Scientist: The target is a DUF4180 domain-containing protein from Hymenobacter: MSLLILLDEPHLTISYDSRNQWLYTDWVGNQNLRTLQLGCEQIILHLQAEHCRKILNDNTRLSSVHAQARSWVEEGFLKQLAAAGLEYMAWVYSLDFDSRFSTDLTLLRNTQTVVVGFNDLVAAYAWLEKCEAH

The starting nanobody, numbered sequentially, is: QGQLVESGGGLVQPGGSLRLSCADAGSKYRHDDKAWYRQAPGKERELVARIYWYGRTDYADFVKGRFTISRDNAKSTLYLQMNSLKPEDTAMYYCARERGYSDDDYFYWGQGTRVTVSA

This is the structural model for those sequences.
Amino acid sequence: MSLLILLDEPHLTISYDSRNQWLYTDWVGNQNLRTLQLGCEQIILHLQAEHCRKILNDNTRLSSVHAQARSWVEEGFLKQLAAAGLEYMAWVYSLDFDSRFSTDLTLLRNTQTVVVGFNDLVAAYAWLEKCEAH
Amino acid sequence: QGQLVESGGGLVQPGGSLRLSCADAGSKYRHDDKAWYRQAPGKERELVARIYWYGRTDYADFVKGRFTISRDNAKSTLYLQMNSLKPEDTAMYYCARERGYSDDDYFYWGQGTRVTVSA
């Protein structure tokens, strides 16, 4: 069991979990709209290339997200993930409550995509394992 | 290229405690599963505890709540807190870096640290 590193940048690491056949996305530090958009573009690319239906989205090392990025995440990125065939995403919040990036995870209610928030990575991993993707 | 370097072993009386450390300067420490193994004289090497990259821990049955594995990703260091030590815990203790990728799927061991539990 292991992770295959697909992207290794200072602000984001994307890995393929070959045991679970999902992407692991590890956000690090401060993000502005540009770094978030570039990172999300890479996530879409690798989601499709690896034919993944699940993402474990890890924000535990995220320090901040510029205010402009919030609406783009809600109106752009999440919808693009659904359009790319994502079925489940575990959204793990920052350990630093003041650095927590909250978004409206219910925006995808009318799609096939289910996003659930978690305060720890172990619980998120366990939940995502149980999700049945088609 | 770092090596796994174990430390913290020693001689201790039954019921005593030791904390083992493993410094791992190699590769992407956060993304590796880590484990402690032990080998007593005349026995096969056996798993003591594993910690997965995402935080789950598994323990061998003989641990029975006496040992706790943990990791500090910022310091690239693995720990094993051993409490209520028994003579049967006497062994050479090894930390291991575990990977599951095909071409990188290998165990890498340190040289070990000796734990002796005797009166």

Colleague: All structures and outcomes here are computed predictions, unconfirmed by experiment.

Scientist: Would a candidate with D33K, W53F and G100L bind less well than the starting nanobody?

Colleague: Yes, far less well, by prediction. Originally, binder W53 rests against target L3, Y24 and Y125, G100 makes a backbone hydrogen bond to target S2, and D33 grazes target M1. The candidate cannot be placed reliably, so its contacts can't tell us which swap hurts.

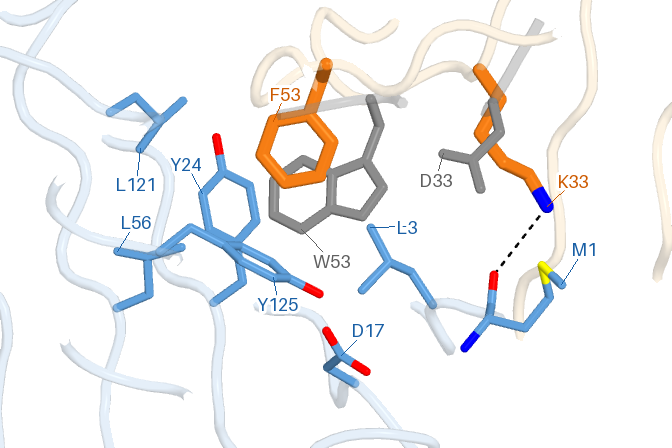
W53F and D33K, with old side chains gray, new ones orange, and target residues including M1, L3, Y24 and Y125 blue. Throughout, dashed lines are the polar contacts of just the one model drawn; a bond that most other predictions lack is treated as absent in the text.

Scientist: Tell me whether R30K, H31Y and G55E affect binding.

Colleague: They aren't predicted to. Binder Y31 adds hydrogen bonds to target D26 and R61, but K30 trades arginine's salt bridge with target D26 for a hydrogen bond to target Y24. Position 55 stays peripheral. Gains and losses may cancel, and the starting design remains the parent.

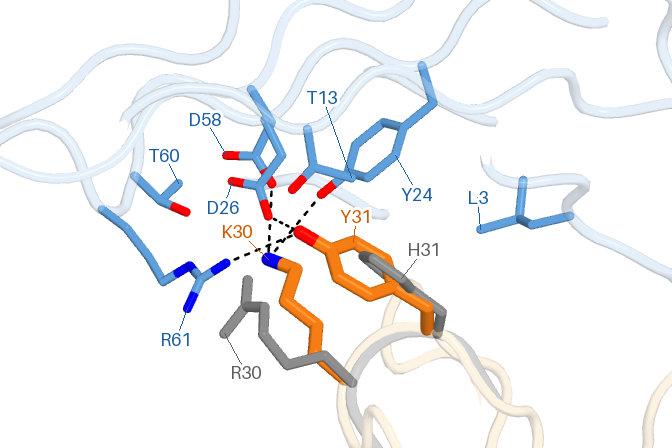
H31Y and R30K near target Y24, D26 and R61.

Scientist: True or false: H31Y with Y101N binds less tightly than the parent.

Colleague: False; it is predicted to bind more tightly, and becomes the parent. Binder Y31 keeps histidine's contacts with target L3 and T13, reaches Y24, and hydrogen-bonds to T13 and D26. Binder N101 gives up target L4, while Y54 gains target V122. The larger, hydroxyl-bearing ring at 31 plausibly suits these partly polar strands, though neither swap is isolated.

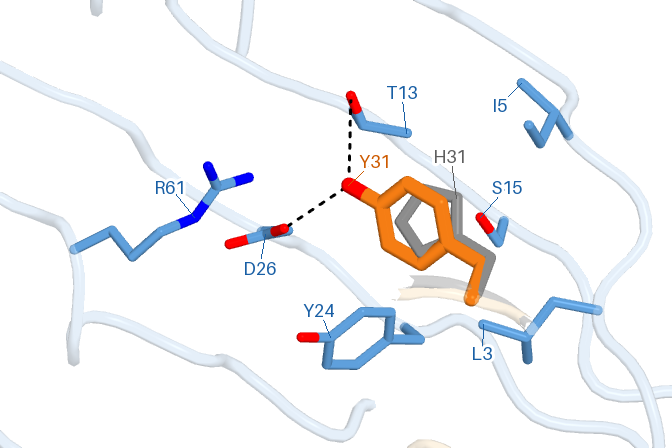
H31Y near target L3, T13, Y24 and D26.

Scientist: Are R30F, Y31F and R99E likely to strengthen binding?

Colleague: No, predicted binding falls sharply. Binder position 30 loses its salt bridge to target D26, and E99 only skims target S2. Without the hydroxyl, binder F31 loses its bonds to target T13 and D26, holding just L3 through packing and a backbone bond. This patch seems to need polar partners.

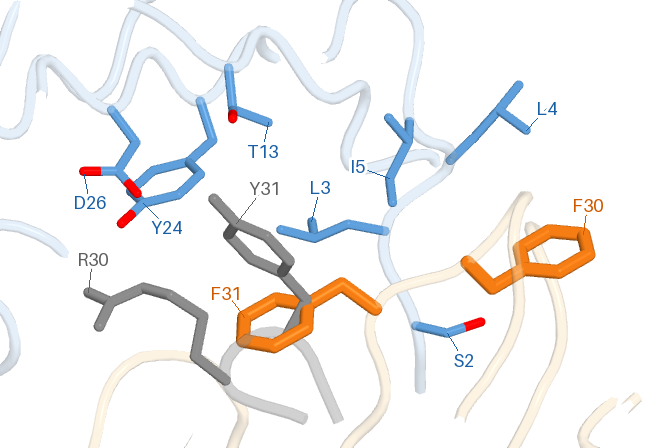
Y31F and R30F near target L3, T13 and D26.

Scientist: I wonder whether R30K, D33E and R50W make a weaker binder.

Colleague: Yes, weaker in the prediction. Binder K30 forms salt bridges with target D26 and D58 but stops packing against R61, and binder K28 slips off target I5. Positions 33 and 50 make little or no contact either way, so the cause is unclear.

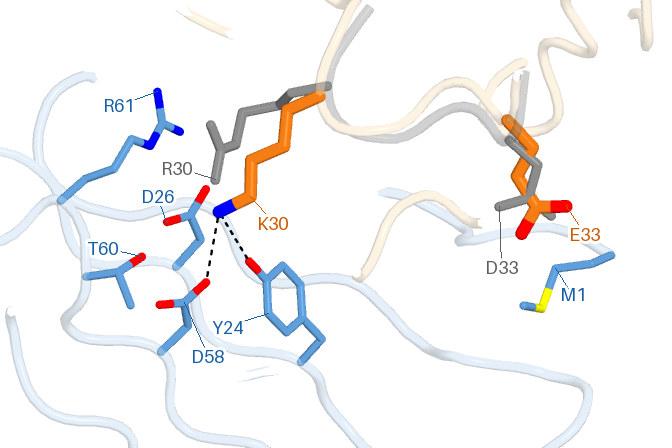
R30K and D33E near target M1, D26, D58 and R61.

Scientist: What happens to binding with K28N and G55W?

Colleague: It is expected to go down. Binder N28 still touches target I5 but, being neutral, loses the salt bridge to D8, a plausible cost. The bulky W55 only brushes target L121 and V122, while binder Y54 loses its hold on that valine.

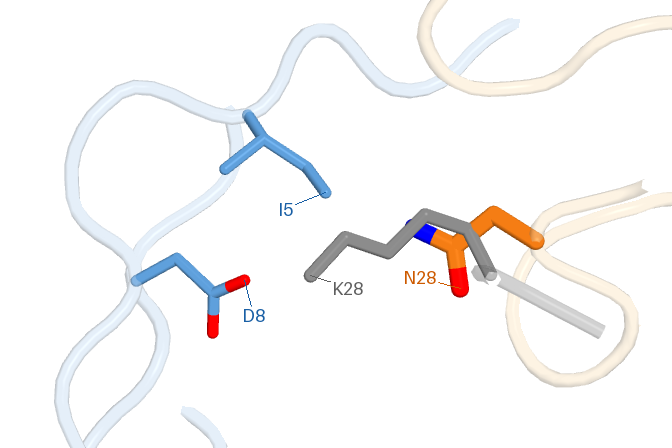
K28N near target I5 and D8.

Scientist: Would K28E, R50F and Y54W bind less well than the parent?

Colleague: Yes, less well, as modelled. Binder E28 puts a negative charge beside target D8, probably turning attraction into repulsion. W54 keeps tyrosine's contacts with the target helix, and F50 stays out of contact. A new salt bridge from binder R30 to target D58 doesn't rescue the candidate.

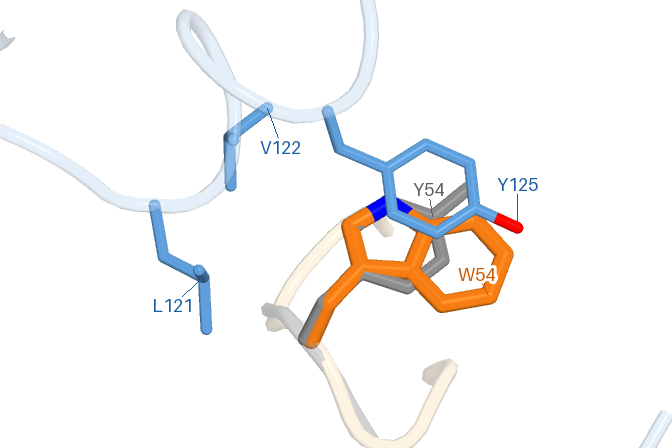
Y54W near target L121, V122 and Y125.

Scientist: Tell me whether Y31H and Y54Q affect binding.

Colleague: They seem to: predicted binding weakens greatly, with no dependable placement. The swaps remove the binder's hydroxyl that bonds to target T13 and D26, and its ring against target L121, V122 and Y125, perhaps loosening two anchors at once.

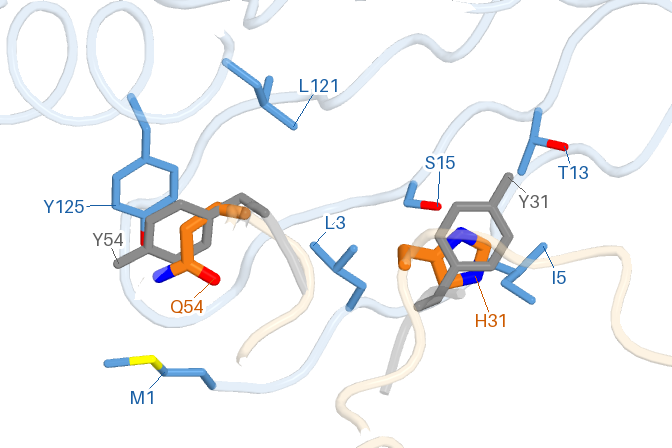
Y31H and Y54Q near target L3, T13, L121 and Y125.

Scientist: True or false: D33R, Y52L and G100D loosen binding.

Colleague: True, and the predicted loss is large. Binder L52 loses tyrosine's contact with target M1, while R33 and D100 hardly engage. Binder K28 also leaves target I5 and D8, and W53 leaves target Y125, suggesting a broader disturbance.

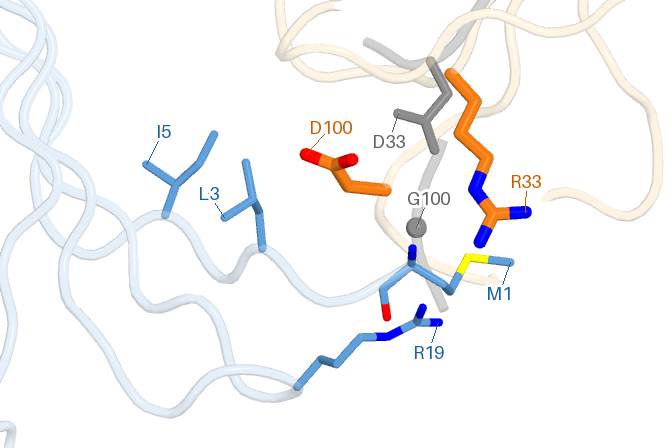
G100D and D33R near target M1, L3 and I5, with the parent overlaid on the new pose.

Scientist: Are R30Y, Y31N and Y54F likely to strengthen binding?

Colleague: No, computed binding is much weaker. Binder Y30 hydrogen-bonds to target R61 but loses the D26 salt bridge, the short N31 scarcely reaches the target strands, and F54 loses target V122. New contacts, including binder R56 pairing with target E129, apparently can't compensate.

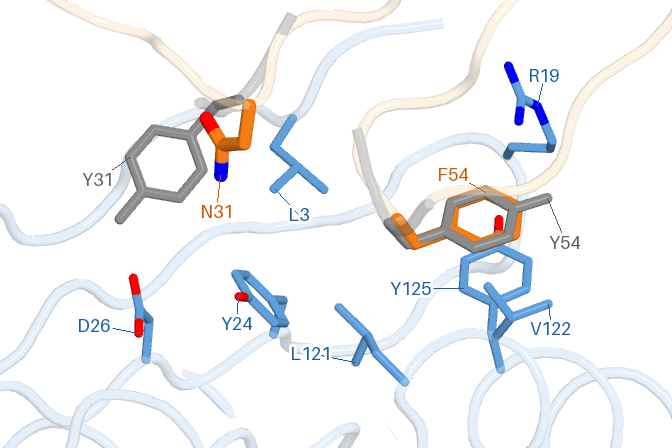
Y31N and Y54F near target L3, Y24, L121 and Y125.

Scientist: Might D32S, K34A and G100V make this a weaker binder?

Colleague: Stronger, in fact, by prediction, so this becomes the parent. Binder V100 exchanges glycine's backbone bond to target S2 for hydrophobic contact with I5. Binder E98 gains target M1, and Y31 packs against target D26, although R30 loses its salt bridge there. Positions 32 and 34 make no lasting contact before or after, but could help indirectly by reshaping the loops.

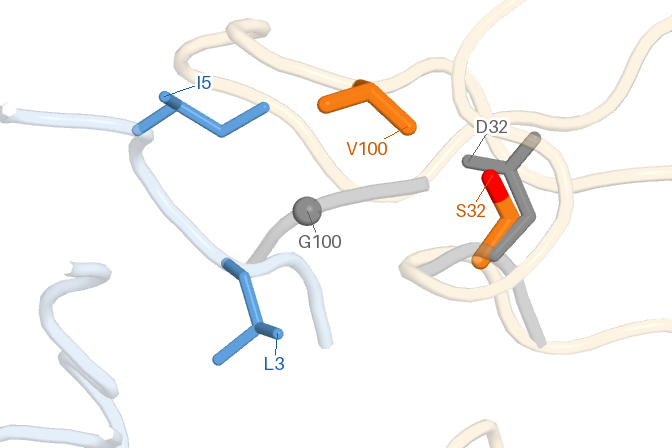
G100V and D32S with target L3 and I5, and the parent overlaid on the new pose.

Scientist: What happens with W53M, V100S and D105S?

Colleague: Predicted binding drops steeply, and no reliable arrangement emerges. In the parent, binder W53 covers target L3, Y24 and Y125, V100 meets target I5, and D105 hydrogen-bonds to target M1 and S2. Smaller side chains could undermine any of these.

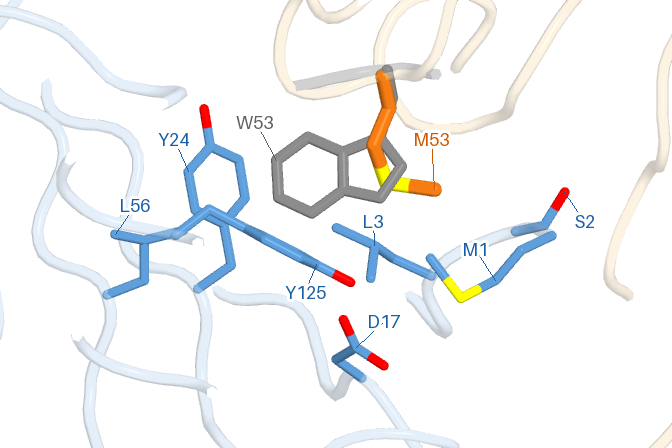
W53M near target L3, Y24 and Y125.

Scientist: Would Y54W, R56N and R99L bind less well than the parent?

Colleague: No, about as well in the model, so the parent stays. Binder W54 loses target V122 but keeps L121 and Y125, suggesting another aromatic ring can serve. The replaced arginines had only glancing contacts to lose.

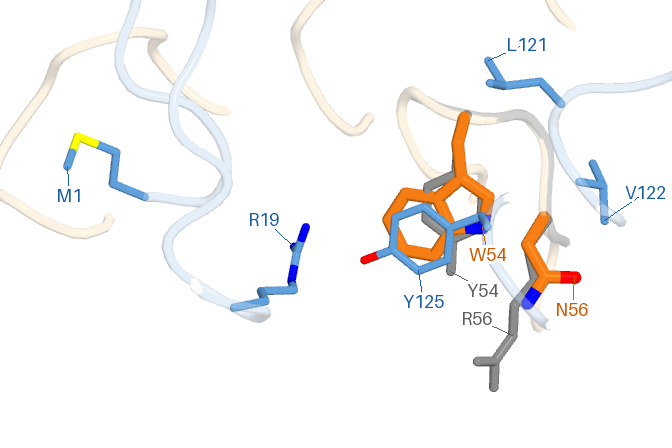
Y54W and R56N near target L121, V122 and Y125.

Scientist: Tell me whether Y31N, E98R and D105Y affect binding.

Colleague: They seem to: modelled binding is far weaker, and the placement is uncertain. Binder E98 and D105 had hydrogen-bonded to target M1 and S2. Replacing both acids probably disrupts that grip, while N31 removes the ring lying on the target strands.

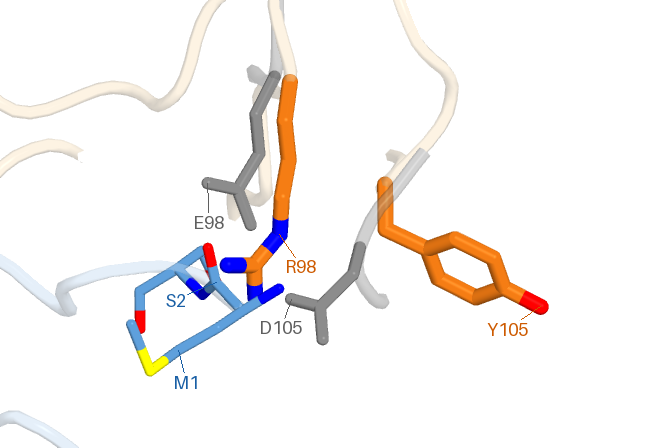
E98R and D105Y near target M1 and S2, with the candidate overlaid on the parent's pose.

Scientist: True or false: Y31W with Y54M binds less tightly than the parent.

Colleague: True, by a wide predicted margin. Binder W31 packs broadly but loses the hydrogen bonds to target T13, D26 and R61, so bulk seems no substitute for the hydroxyl. However, binder M54 also loses target V122, and E98 loosens from target M1 and S2.

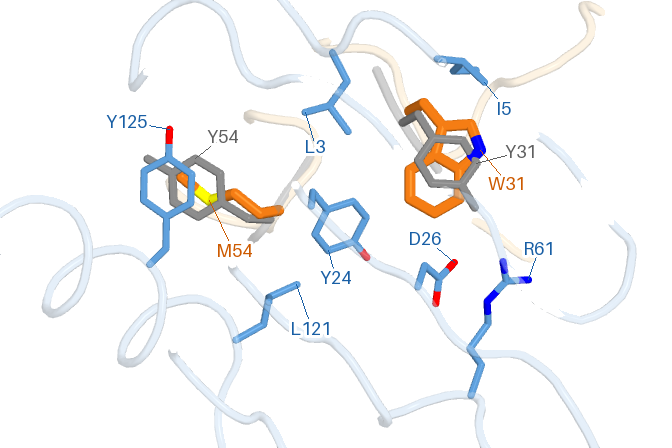
Y31W and Y54M near target D26, R61, L121 and Y125.

Scientist: Are R30Q, D33S and S102L likely to strengthen binding?

Colleague: No, they are predicted to weaken it greatly. Binder Q30 largely withdraws from target R61, L102 trades a backbone bond to target S2 for packing against L4, and S33 stays marginal. Binder Y31 also loses target L3, and E98 loses target S2, so the damage may be spread out.

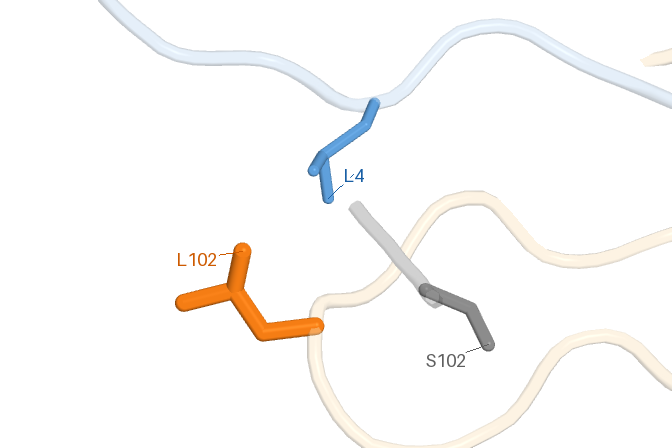
S102L near target L4, with the parent overlaid on the new pose.

Scientist: I wonder whether K28R, Y54M and D105L make a weaker binder.

Colleague: Yes, a weaker one is expected. Binder R28 preserves the contacts with target I5 and D8. Likelier costs are binder L105, whose nonpolar side chain cannot keep the hydrogen bonds to target M1 and S2, and M54, which loses target V122.

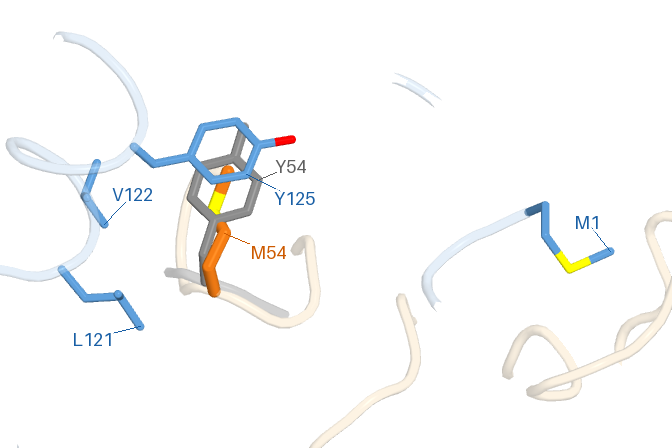
Y54M near target L121, V122 and Y125.

Scientist: What happens with Y29F and Y31H?

Colleague: Predicted binding goes down. Binder H31 retains only target L3, losing tyrosine's other packing and its hydrogen bonds. Position 29 has no stable contact either way, which points toward 31 without proving it.

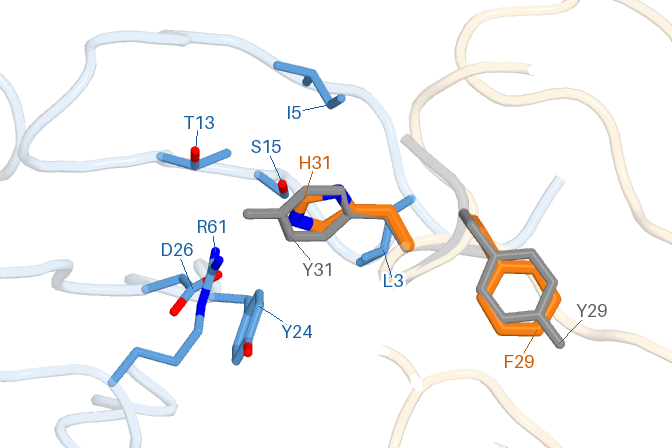
Y31H and Y29F with target L3, T13, D26 and R61.

Scientist: Which design is best overall?

Colleague: The one carrying H31Y, D32S, K34A, G100V and Y101N. It is predicted to bind far better than the start, with moderate confidence in its interface: QGQLVESGGGLVQPGGSLRLSCADAGSKYRYSDAAWYRQAPGKERELVARIYWYGRTDYADFVKGRFTISRDNAKSTLYLQMNSLKPEDTAMYYCARERVNSDDDYFYWGQGTRVTVSA

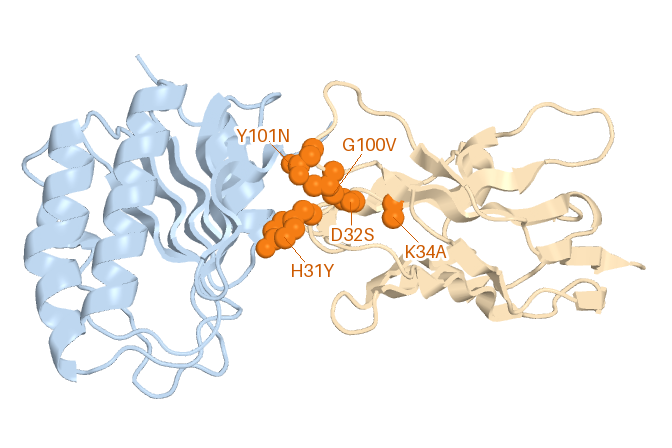
The final complex, with the target pale blue, the binder pale orange, and side chains that differ from the start as orange spheres.

Scientist: So what does this target want from a binder?

Colleague: In CDR1, the predictions favor tyrosine at 31, packing on target L3 and Y24 while hydrogen-bonding to T13, D26 and R61. They also favor a positive charge at binder 28 facing target D8, and arginine at 30 against target R61, despite the like charges. In CDR2, they favor tryptophan at 53 and a large aromatic at 54, covering the hydrophobic surface around target Y125. In CDR3, they favor V100 and N101 against target I5, with E98, D105 and the backbone of S102 holding the target's N-terminus.

Because the swaps come in groups, these preferences are inferences. The predictions argue against an acid at binder 28, any tested replacement for tyrosine at 31, smaller side chains at 53 or 54, and giving up the acids that hold target M1 and S2.